A binder for this site on an Hpt domain-containing protein from Spirochaetales has two kinds of chemistry to satisfy. Methionines, leucines and alanines form a greasy patch across the target's helices, while charged side chains line its edges. Covering the patch means shutting out water without stranding those charges.

The structures and binding changes described here all came from computer predictions, with nothing measured at the bench.

Target sequence: MEKHTLNIENGLEMMGGDSELYCELIEEFLNTGDINIEELTNLAKTNNYEKAASKVHRIKGSSAAIGGERLQEICAQAEAIFRRKTDGDPIILLPEIDKRYKEFVAELKKALEKLK

Starting minibinder, 93 residues: MSKKEVFKKLREASREIVRLLFKGGAVDLIKQAGVLMMMEGVDPKIVAKHAKEFKKAFDKYIETVEDVSEEFMKKLKKARKDLKKTIKLLEAQ

This is the structural model for those sequences.
């Protein structure tokens, strides 16, 4: 099963089919959406896992709401580790989160050009 | 107020709730609000029941959300009030 960097169809469905709202939320994500990897790293290194989980949970939710399946997926994995539901070192996942975030941003910009 | 005007208010209230929930990353609630935006044409009493169920979940979100500004909380509370008014309008149809 292939996860999409950006699934526009699912994102539009989440917005009740409202393409104007969908584009507005994409713009909001792009304008505010710098994932603070340094903050997540520091929280992980200082064992502040619950705070890190909360921040990753928000990124997971925002990306999911506009169709960011690959970013949602890696954030869910990190959240599970931060909440101690699965074993692992969440710091190992942070570079992949950053990579998928940048790919997502590029696809979101392309989508705005086509939907406008 | 006509049915058409009431559904317009429901759509507008739901759109504002989606904007606020997006900032909080509350994807499951966003999906529920999106459903409300598509319910024009459904029996208003059925829509009101669905909107009440959503409002219960939205009330719980407002009660439990952390690390939000006072300004953001005021917007959440206003959105809740607007939804409540719209539910009453649906029930009156």
């Amino acid at each position: 099963m292939e996860k999409h960097t950006l699934n526009i169809e699912n994102g539009l469905e989440m917005m009740g089919g409202d393409s104007e709202l969908y584009c507005e939320l994409i713009e909001e994500f792009l304008n505010t959406g710098d994932i603070n990897i340094e903050e997540l790293t520091n929280l992980a290194k200082t064992n502040n896992y619950e705070k890190a989980a909360s921040k990753v949970h928000r990124i997971k939710g925002s990306s999911a709401a506009i169709g960011g399946e690959r970013l949602q997926e890696i954030c869910a994995q990190a959240e599970a580790i931060f909440r101690r539901k699965t074993d692992g070192d969440p710091i190992i996942l942070l570079p992949e989160i950053d990579k998928r975030y940048k790919e997502f941003v590029a696809e979101l910009k392309k989508a705005l050009e086509k939907l406008k | 107020m006509s049915k058409k005007e009431v559904f317009k208010k429901l759509r507008e209230a739901s759109r504002e709730i989606v904007r606020l929930l997006f900032k909080g990353g509350a994807v499951d609630l966003i999906k529920q609000a999106g459903v409300l935006m598509m319910m024009e044409g459904v029996d208003p009493k059925i829509v009101a029941k669905h909107a009440k169920e959503f409002k219960k979940a939205f009330d719980k979100y407002i009660e439990t959300v952390e690390d939000v500004s006072e300004e953001f909380m005021k917007k959440l509370k206003k959105a809740r009030k607007d939804l409540k008014k719209t539910i009453k309008l649906l029930e009156a149809q």

The binder met the target mainly through its first two helices. Residues below belong to the binder unless marked as the target's.

## Round 1: Val18 and Lys23

Valine 18 to isoleucine and lysine 23 to glutamate changed the first helix. Val18 lay against target Met15 and Leu21, while Lys23 grazed target Glu28 and Arg58. The pair was expected to weaken binding sharply. No reliable complex emerged; crowding at 18 or repulsion from target Glu28 could have been responsible.

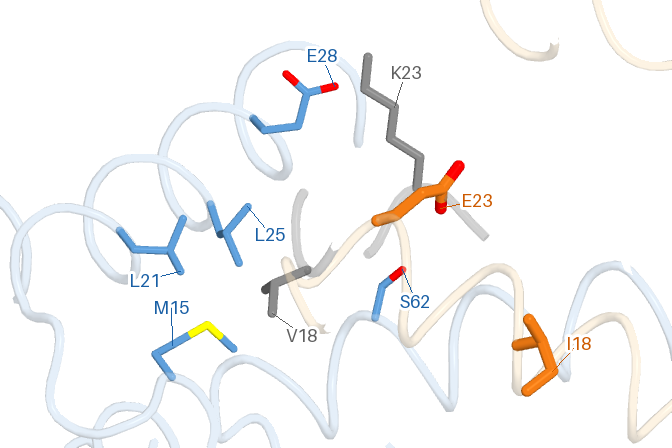
Valine 18 to isoleucine and lysine 23 to glutamate on the earlier pose near target Met15, Leu21 and Glu28, with old side chains gray, new ones orange and target residues blue. Only one of the repeated predictions is pictured each time, with dashes for its possible hydrogen bonds; the text follows the consensus of the predictions, so the two can differ.

## Round 2: Phe22 and Gly25

Phenylalanine 22 to isoleucine came with glycine 25 to aspartate. Phe22, on the first helix, nestled among target Leu25, Glu28, Phe29, Ser62, Ala65 and Ile66; the loop residue Gly25 skimmed target His57, Arg58, Gly61 and Ser62. With both installed, the binder was predicted to be far inferior. It found no dependable placement, perhaps because isoleucine could not fill the ring's space.

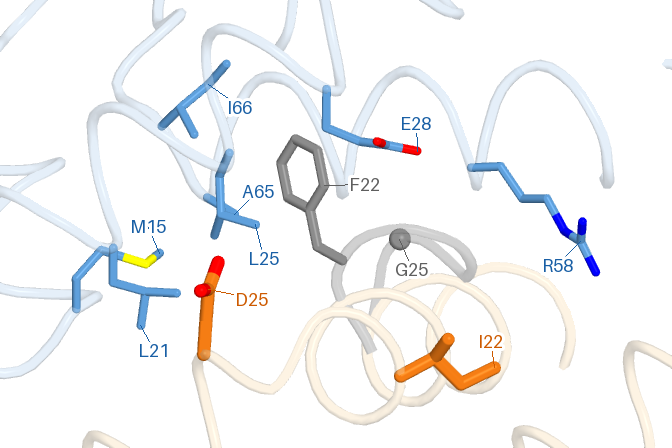
Phenylalanine 22 to isoleucine and glycine 25 to aspartate, overlaid on the earlier pose near target Leu25, Arg58 and Ile66.

## Round 3: Arg19 and Asp67

Next came arginine 19 to glutamate and aspartate 67 to glutamate. Arg19, on the first helix, leaned on target Leu21 and formed a salt bridge with target Glu24; Asp67, in a loop, brushed target Lys51 and Arg58. So mutated, the binder was predicted to bind far worse. Its position was uncertain, but facing one acid with another was a plausible cause.

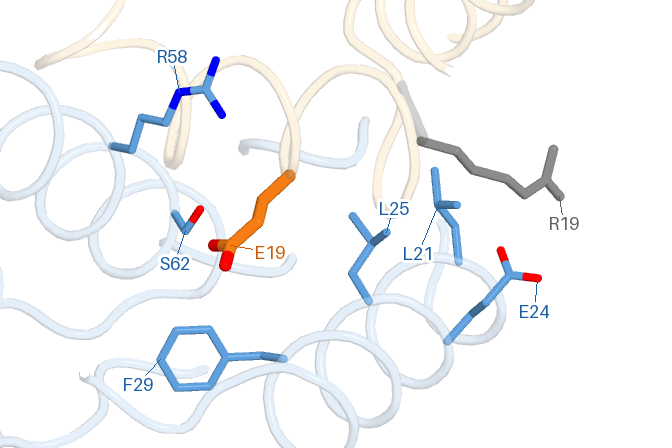
Arginine 19 to glutamate on the earlier pose, beside target Leu21 and Glu24.

## Round 4: Gly25 and Val27

Glycine 25 to serine accompanied valine 27 to serine, on the second helix, where Val27 covered target Gly61, Ala64 and Ala65. In the prediction, this seemed to hurt binding badly. The binder shifted, neither serine held a contact, and Val18 left target Met15. A hydroxyl probably suited that small nonpolar surface poorly.

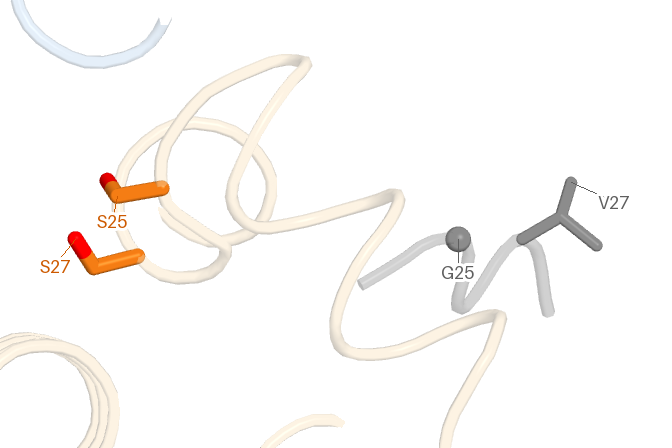
Valine 27 to serine and glycine 25 to serine, with the old binder laid onto the new pose.

## Round 5: Ile30 and Gly34

Isoleucine 30 to phenylalanine and glycine 34 to aspartate enlarged two second-helix residues. Ile30 grazed target Met14, Met15 and Ala65, and Gly34 grazed target Met14 and Gly16. The mutations appeared to impair modelled binding. Phe30 pressed against target Met15, Leu25 and Ala65, while Asp34 made little contact. Lys23 reached target Glu28, but Val18 lost target Met15 and Val27 lost both target alanines, suggesting that new bulk displaced existing packing.

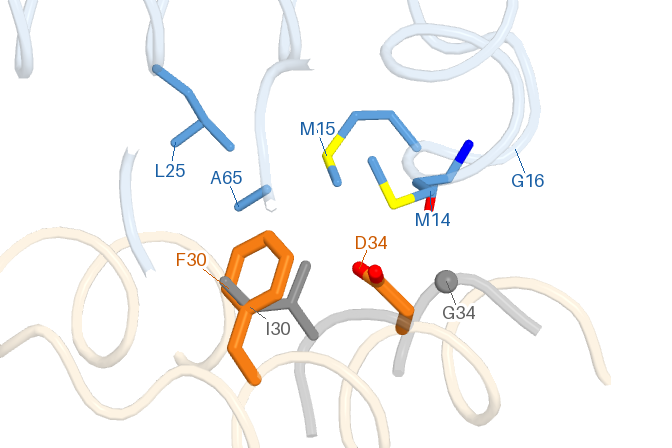
Isoleucine 30 to phenylalanine and glycine 34 to aspartate, near target Met14, Met15, Leu25 and Ala65.

## Round 6: Arg15 and Phe22

Arginine 15 to glutamate joined phenylalanine 22 to methionine in the first helix. Arg15 paired with target Asp18 and rested on target Leu21. For this variant, predicted affinity declined steeply, leaving no trustworthy pose. Either the reversed charge or trading a rigid ring for a flexible chain might explain it.

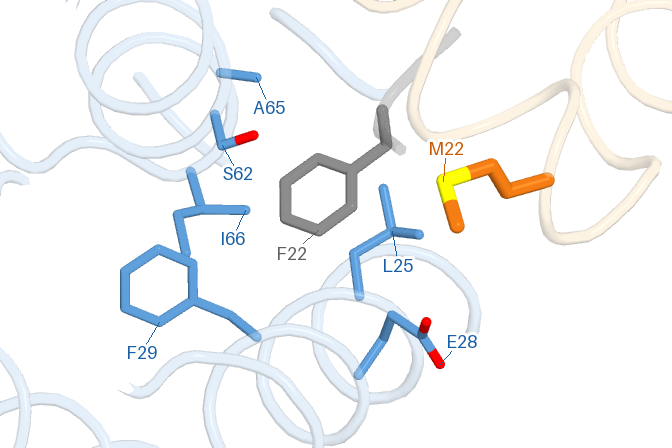
Phenylalanine 22 to methionine on the earlier pose, among target Leu25, Phe29 and Ile66.

## Round 7: Val27 and Gly34

Valine 27 to leucine and glycine 34 to histidine added bulk over the target's alanines and beside its Gly16. They were expected to weaken binding. His34 packed against target Met15 and hydrogen-bonded to its backbone, but Leu27 kept only target Ala65, and Val18, Arg19 and Met38 each lost a contact. The new hydrogen bond apparently could not offset a poorer fit.

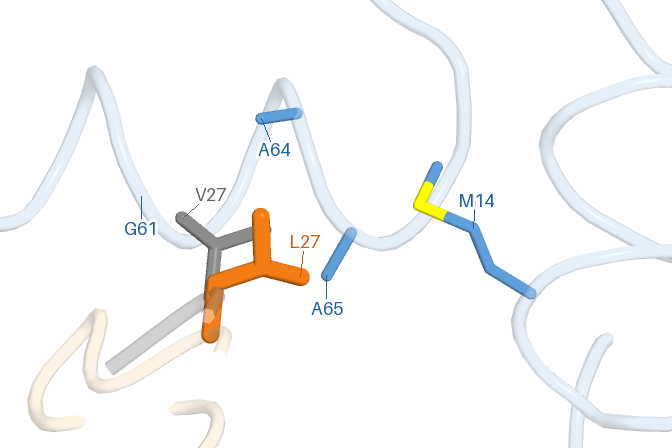
Valine 27 to leucine, near target Gly61, Ala64 and Ala65.

## Round 8: Arg15 and Phe22

Arginine 15 to glutamate returned with phenylalanine 22 to leucine, again replacing a partner of target Asp18 and the ring beside target Phe29. With these installed, the binder was computed to be far inferior. No convincing complex formed. Leucine is greasy but lacks a broad, flat face, which may have mattered alongside the charge reversal.

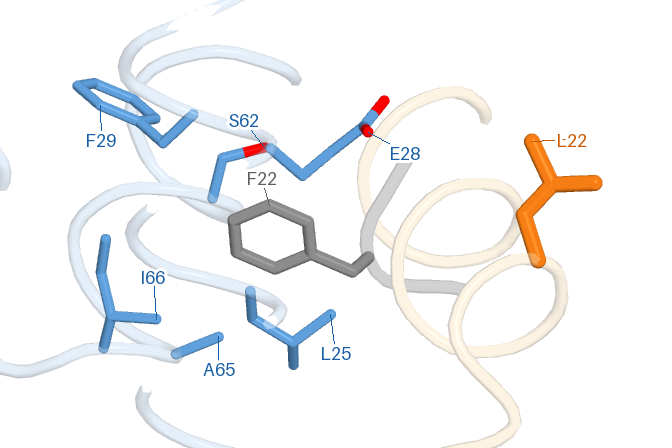
Phenylalanine 22 to leucine on the earlier pose, among target Leu25, Phe29 and Ala65.

## Round 9: Gly24 and Asp28

Glycine 24 to leucine was paired with aspartate 28 to glutamate. Gly24, at the end of the first helix, just reached target Arg58; Asp28, on the second, had no stable partner. Given both, the binder was predicted to bind better, and it became the running best.

Leu24 only brushed target His57 and Arg58, Glu28 held no contact, and Lys31 lost target Met14, so contacts did not explain the gain. Both new residues favor helices more than their predecessors and may have steadied the fold.

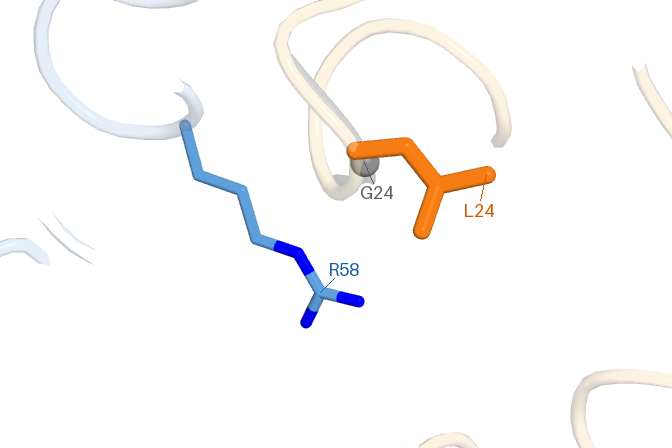
Glycine 24 to leucine, beside target Arg58.

## Round 10: Arg15 and Ala48

Arginine 15 to alanine came with alanine 48 to glycine. Arg15 now bridged target Asp18 and Glu24 while lying on target Leu21; Ala48, in the third helix, had no steady target contact. The pair seemed to help predicted binding and was carried forward into the running best.

Ala15 scarcely reached target Leu21, and Gly48 gained no partner. The contacts offered no reason for the improvement, though they suggested that Arg15's salt bridges were dispensable. Exposed ion pairs often barely repay the cost of shedding water.

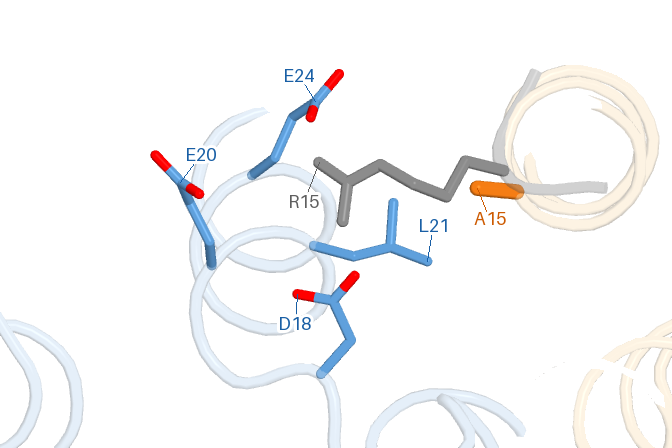
Arginine 15 to alanine, near target Asp18, Leu21 and Glu24.

## Round 11: Arg19 and Phe22

Arginine 19 to glutamate reversed the charge facing target Glu24, and phenylalanine 22 to tyrosine added a hydroxyl to the ring touching target Phe29. Together they appeared to impair modelled binding severely. Glu19 stayed on target Leu21 but sat near the like-charged target Glu24. Tyr22 hydrogen-bonded to the backbone of target Leu25 and lost target Phe29. Repulsion, altered ring packing or both were likely at fault.

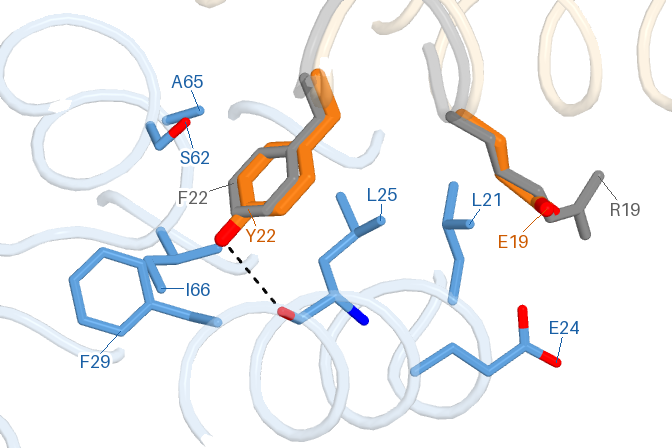
Phenylalanine 22 to tyrosine and arginine 19 to glutamate, near target Glu24, Leu25 and Phe29.

## Round 12: Gly34 and Met37

Glycine 34 to glutamine and methionine 37 to lysine changed the second helix, where Met37 lay across target Asp18 and Leu21. This variant's predicted affinity declined. Gln34 hydrogen-bonded to the backbone of target Met15, and Lys37 formed a salt bridge with target Asp18. However, Val18 and Arg19 lost packing, and Lys23 lost a salt bridge to target Glu28, probably outweighing those gains.

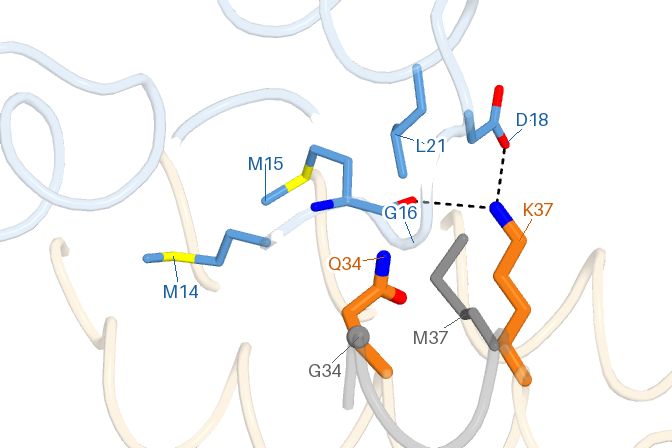
Methionine 37 to lysine and glycine 34 to glutamine, near target Met15, Asp18 and Leu21.

## Round 13: Val27 and Gly34

Valine 27 to alanine trimmed a side chain now touching target Met14, Gly61, Ala64 and Ala65, while glycine 34 to serine added one beside target Gly16. Binding was expected to weaken greatly. The binder had no settled position; alanine may have been too short, or serine unwelcome in a tight space.

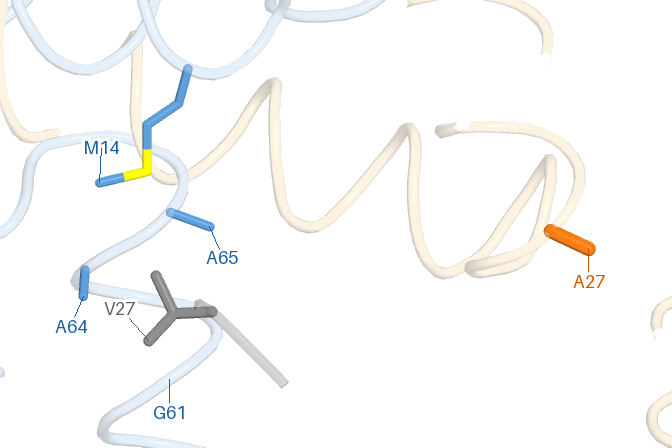
Valine 27 to alanine on the earlier pose, near target Met14, Ala64 and Ala65.

## Round 14: Leu24 and Gly34

Leucine 24 to tryptophan and glycine 34 to phenylalanine put rings at two lightly touching positions, near target Arg58 and Gly16 respectively. With both installed, the binder was predicted to be much poorer. It could not be placed reliably, possibly because a light contact need not mean spare room.

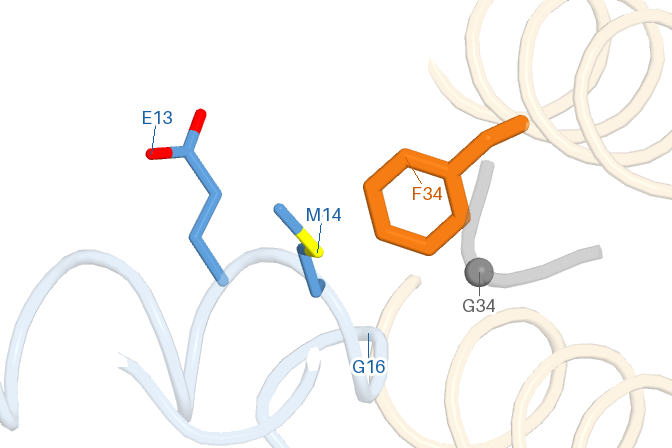
Glycine 34 to phenylalanine on the earlier pose, near target Glu13, Met14 and Gly16.

## Round 15: Arg19 and Phe22

Arginine 19 to leucine and phenylalanine 22 to leucine replaced the partner of target Glu24 and the ring against target Leu25. With these mutations made, the binder was expected to bind far worse. No clear arrangement emerged, suggesting that hydrophobicity alone could not replace charge and shape together.

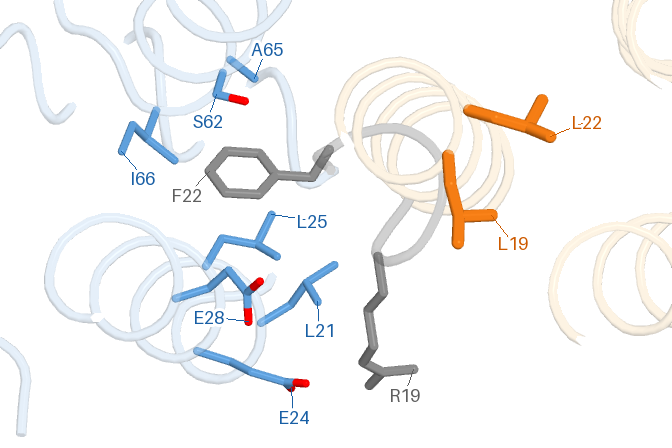
Phenylalanine 22 to leucine and arginine 19 to leucine on the earlier pose, near target Leu21, Glu24 and Leu25.

## Round 16: Phe22 and Glu66

Phenylalanine 22 to alanine removed the ring from its pocket, and glutamate 66 to aspartate shortened a loop residue with a backbone hydrogen bond to target Arg58. This seemed to hurt computed binding greatly. There was no credible pose to inspect, but the emptied pocket was the likelier cause.

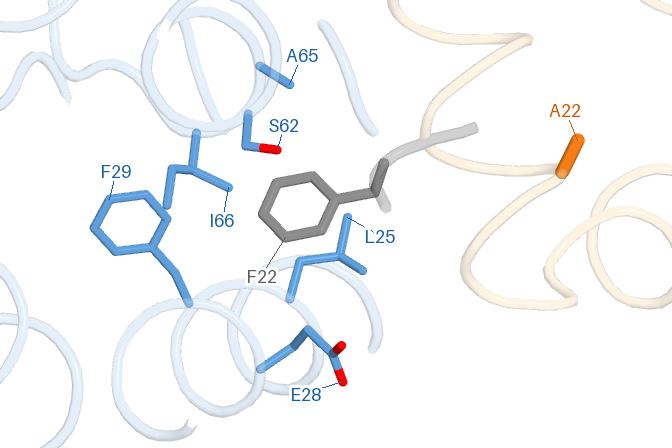
Phenylalanine 22 to alanine on the earlier pose, among target Leu25, Phe29 and Ile66.

## Round 17: Arg19 and Met38

Arginine 19 to alanine removed the charge opposite target Glu24, while methionine 38 to histidine changed a second-helix residue resting on target Gly16. They appeared to impair predicted binding heavily. His38 kept that contact, but Ala19 merely grazed target Leu25. Val18 lost target Leu21 and Met37 lost target Asp18, hinting that the arginine had helped seat its neighbors.

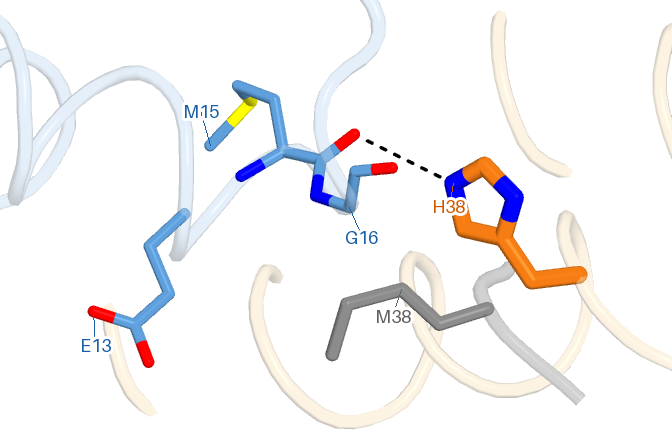
Methionine 38 to histidine, near target Met15 and Gly16.

## Round 18: Val18 and Lys23

Valine 18 to isoleucine returned with lysine 23 to tryptophan. Val18 still touched target Met15 and Leu21, and Lys23 held its salt bridge to target Glu28. The variant's computed affinity fell sharply, and its pose was unresolved. The extra carbon at 18 or the missing charge at 23 could each have contributed.

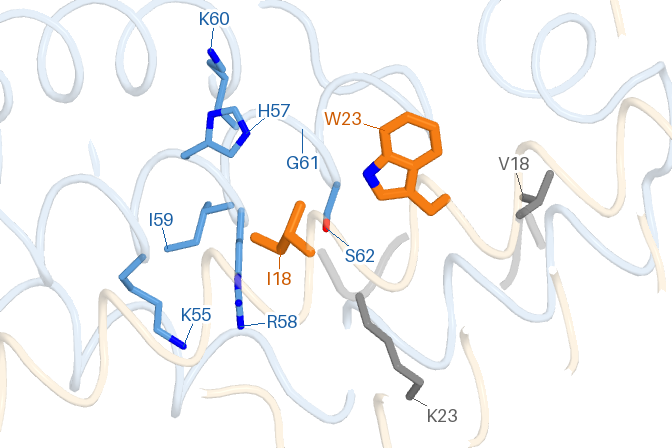
Valine 18 to isoleucine and lysine 23 to tryptophan on the earlier pose, with target His57, Arg58 and Ser62.

## Round 19: Glu66 and Asp67

Glutamate 66 to glycine and aspartate 67 to glutamate altered the loop at target Arg58, which Glu66 hydrogen-bonded and Asp67 brushed. They were expected to leave binding about as it was, and the running best stood. Glu67 took over the backbone hydrogen bond while Gly66 barely made contact, suggesting an adaptable loop.

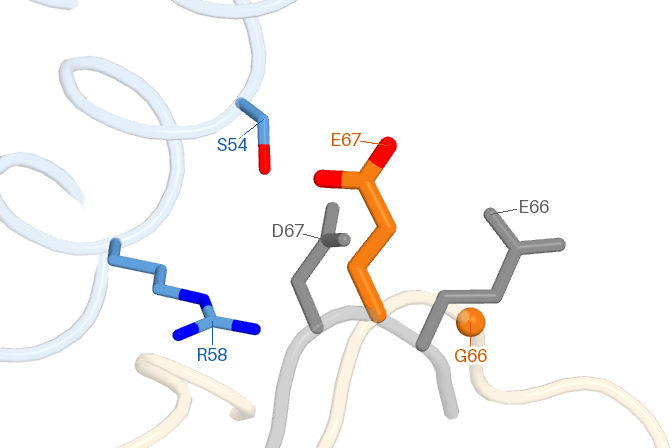
Aspartate 67 to glutamate and glutamate 66 to glycine, near target Ser54 and Arg58.

## What this target wants

The best design came from round 10 and was predicted to bind far better than the start, with a confidently modelled interface. It carried glycine 24 to leucine, aspartate 28 to glutamate, arginine 15 to alanine and alanine 48 to glycine.

Final sequence: MSKKEVFKKLREASAEIVRLLFKLGAVELIKQAGVLMMMEGVDPKIVGKHAKEFKKAFDKYIETVEDVSEEFMKKLKKARKDLKKTIKLLEAQ

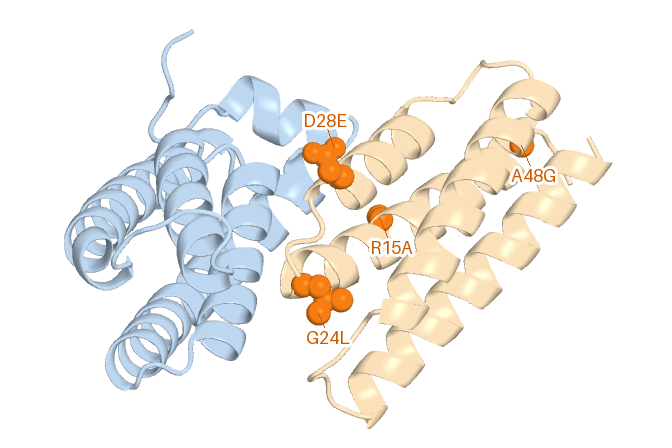
The final complex, with the target pale blue, the binder pale orange and side chains that differ from the start as orange spheres.

Because mutations came in pairs, preferences at single positions remain inferences. The predictions favored a closely fitted nonpolar center: phenylalanine at 22 among target Leu25, Phe29 and Ile66, a compact valine at 18 over target Met15 and Leu21, and another at 27 over target Ala64 and Ala65. Met37 and Met38 extended the packing toward the target's Asp18 and Gly16.

Around that center, the favored design met acids with positive charges: Arg19 with target Glu24, Lys23 with target Glu28, and the untested Arg11 with target Asp18. Its backbone hydrogen bond to target Arg58 could come from position 66 or 67.

The predicted gains came from mutations at the rim or away from the interface. The predictions argued against replacing Phe22 or Arg19, resizing the two valines, removing the charge at 23 or adding a side chain at Gly34, even when a new hydrogen bond was on offer.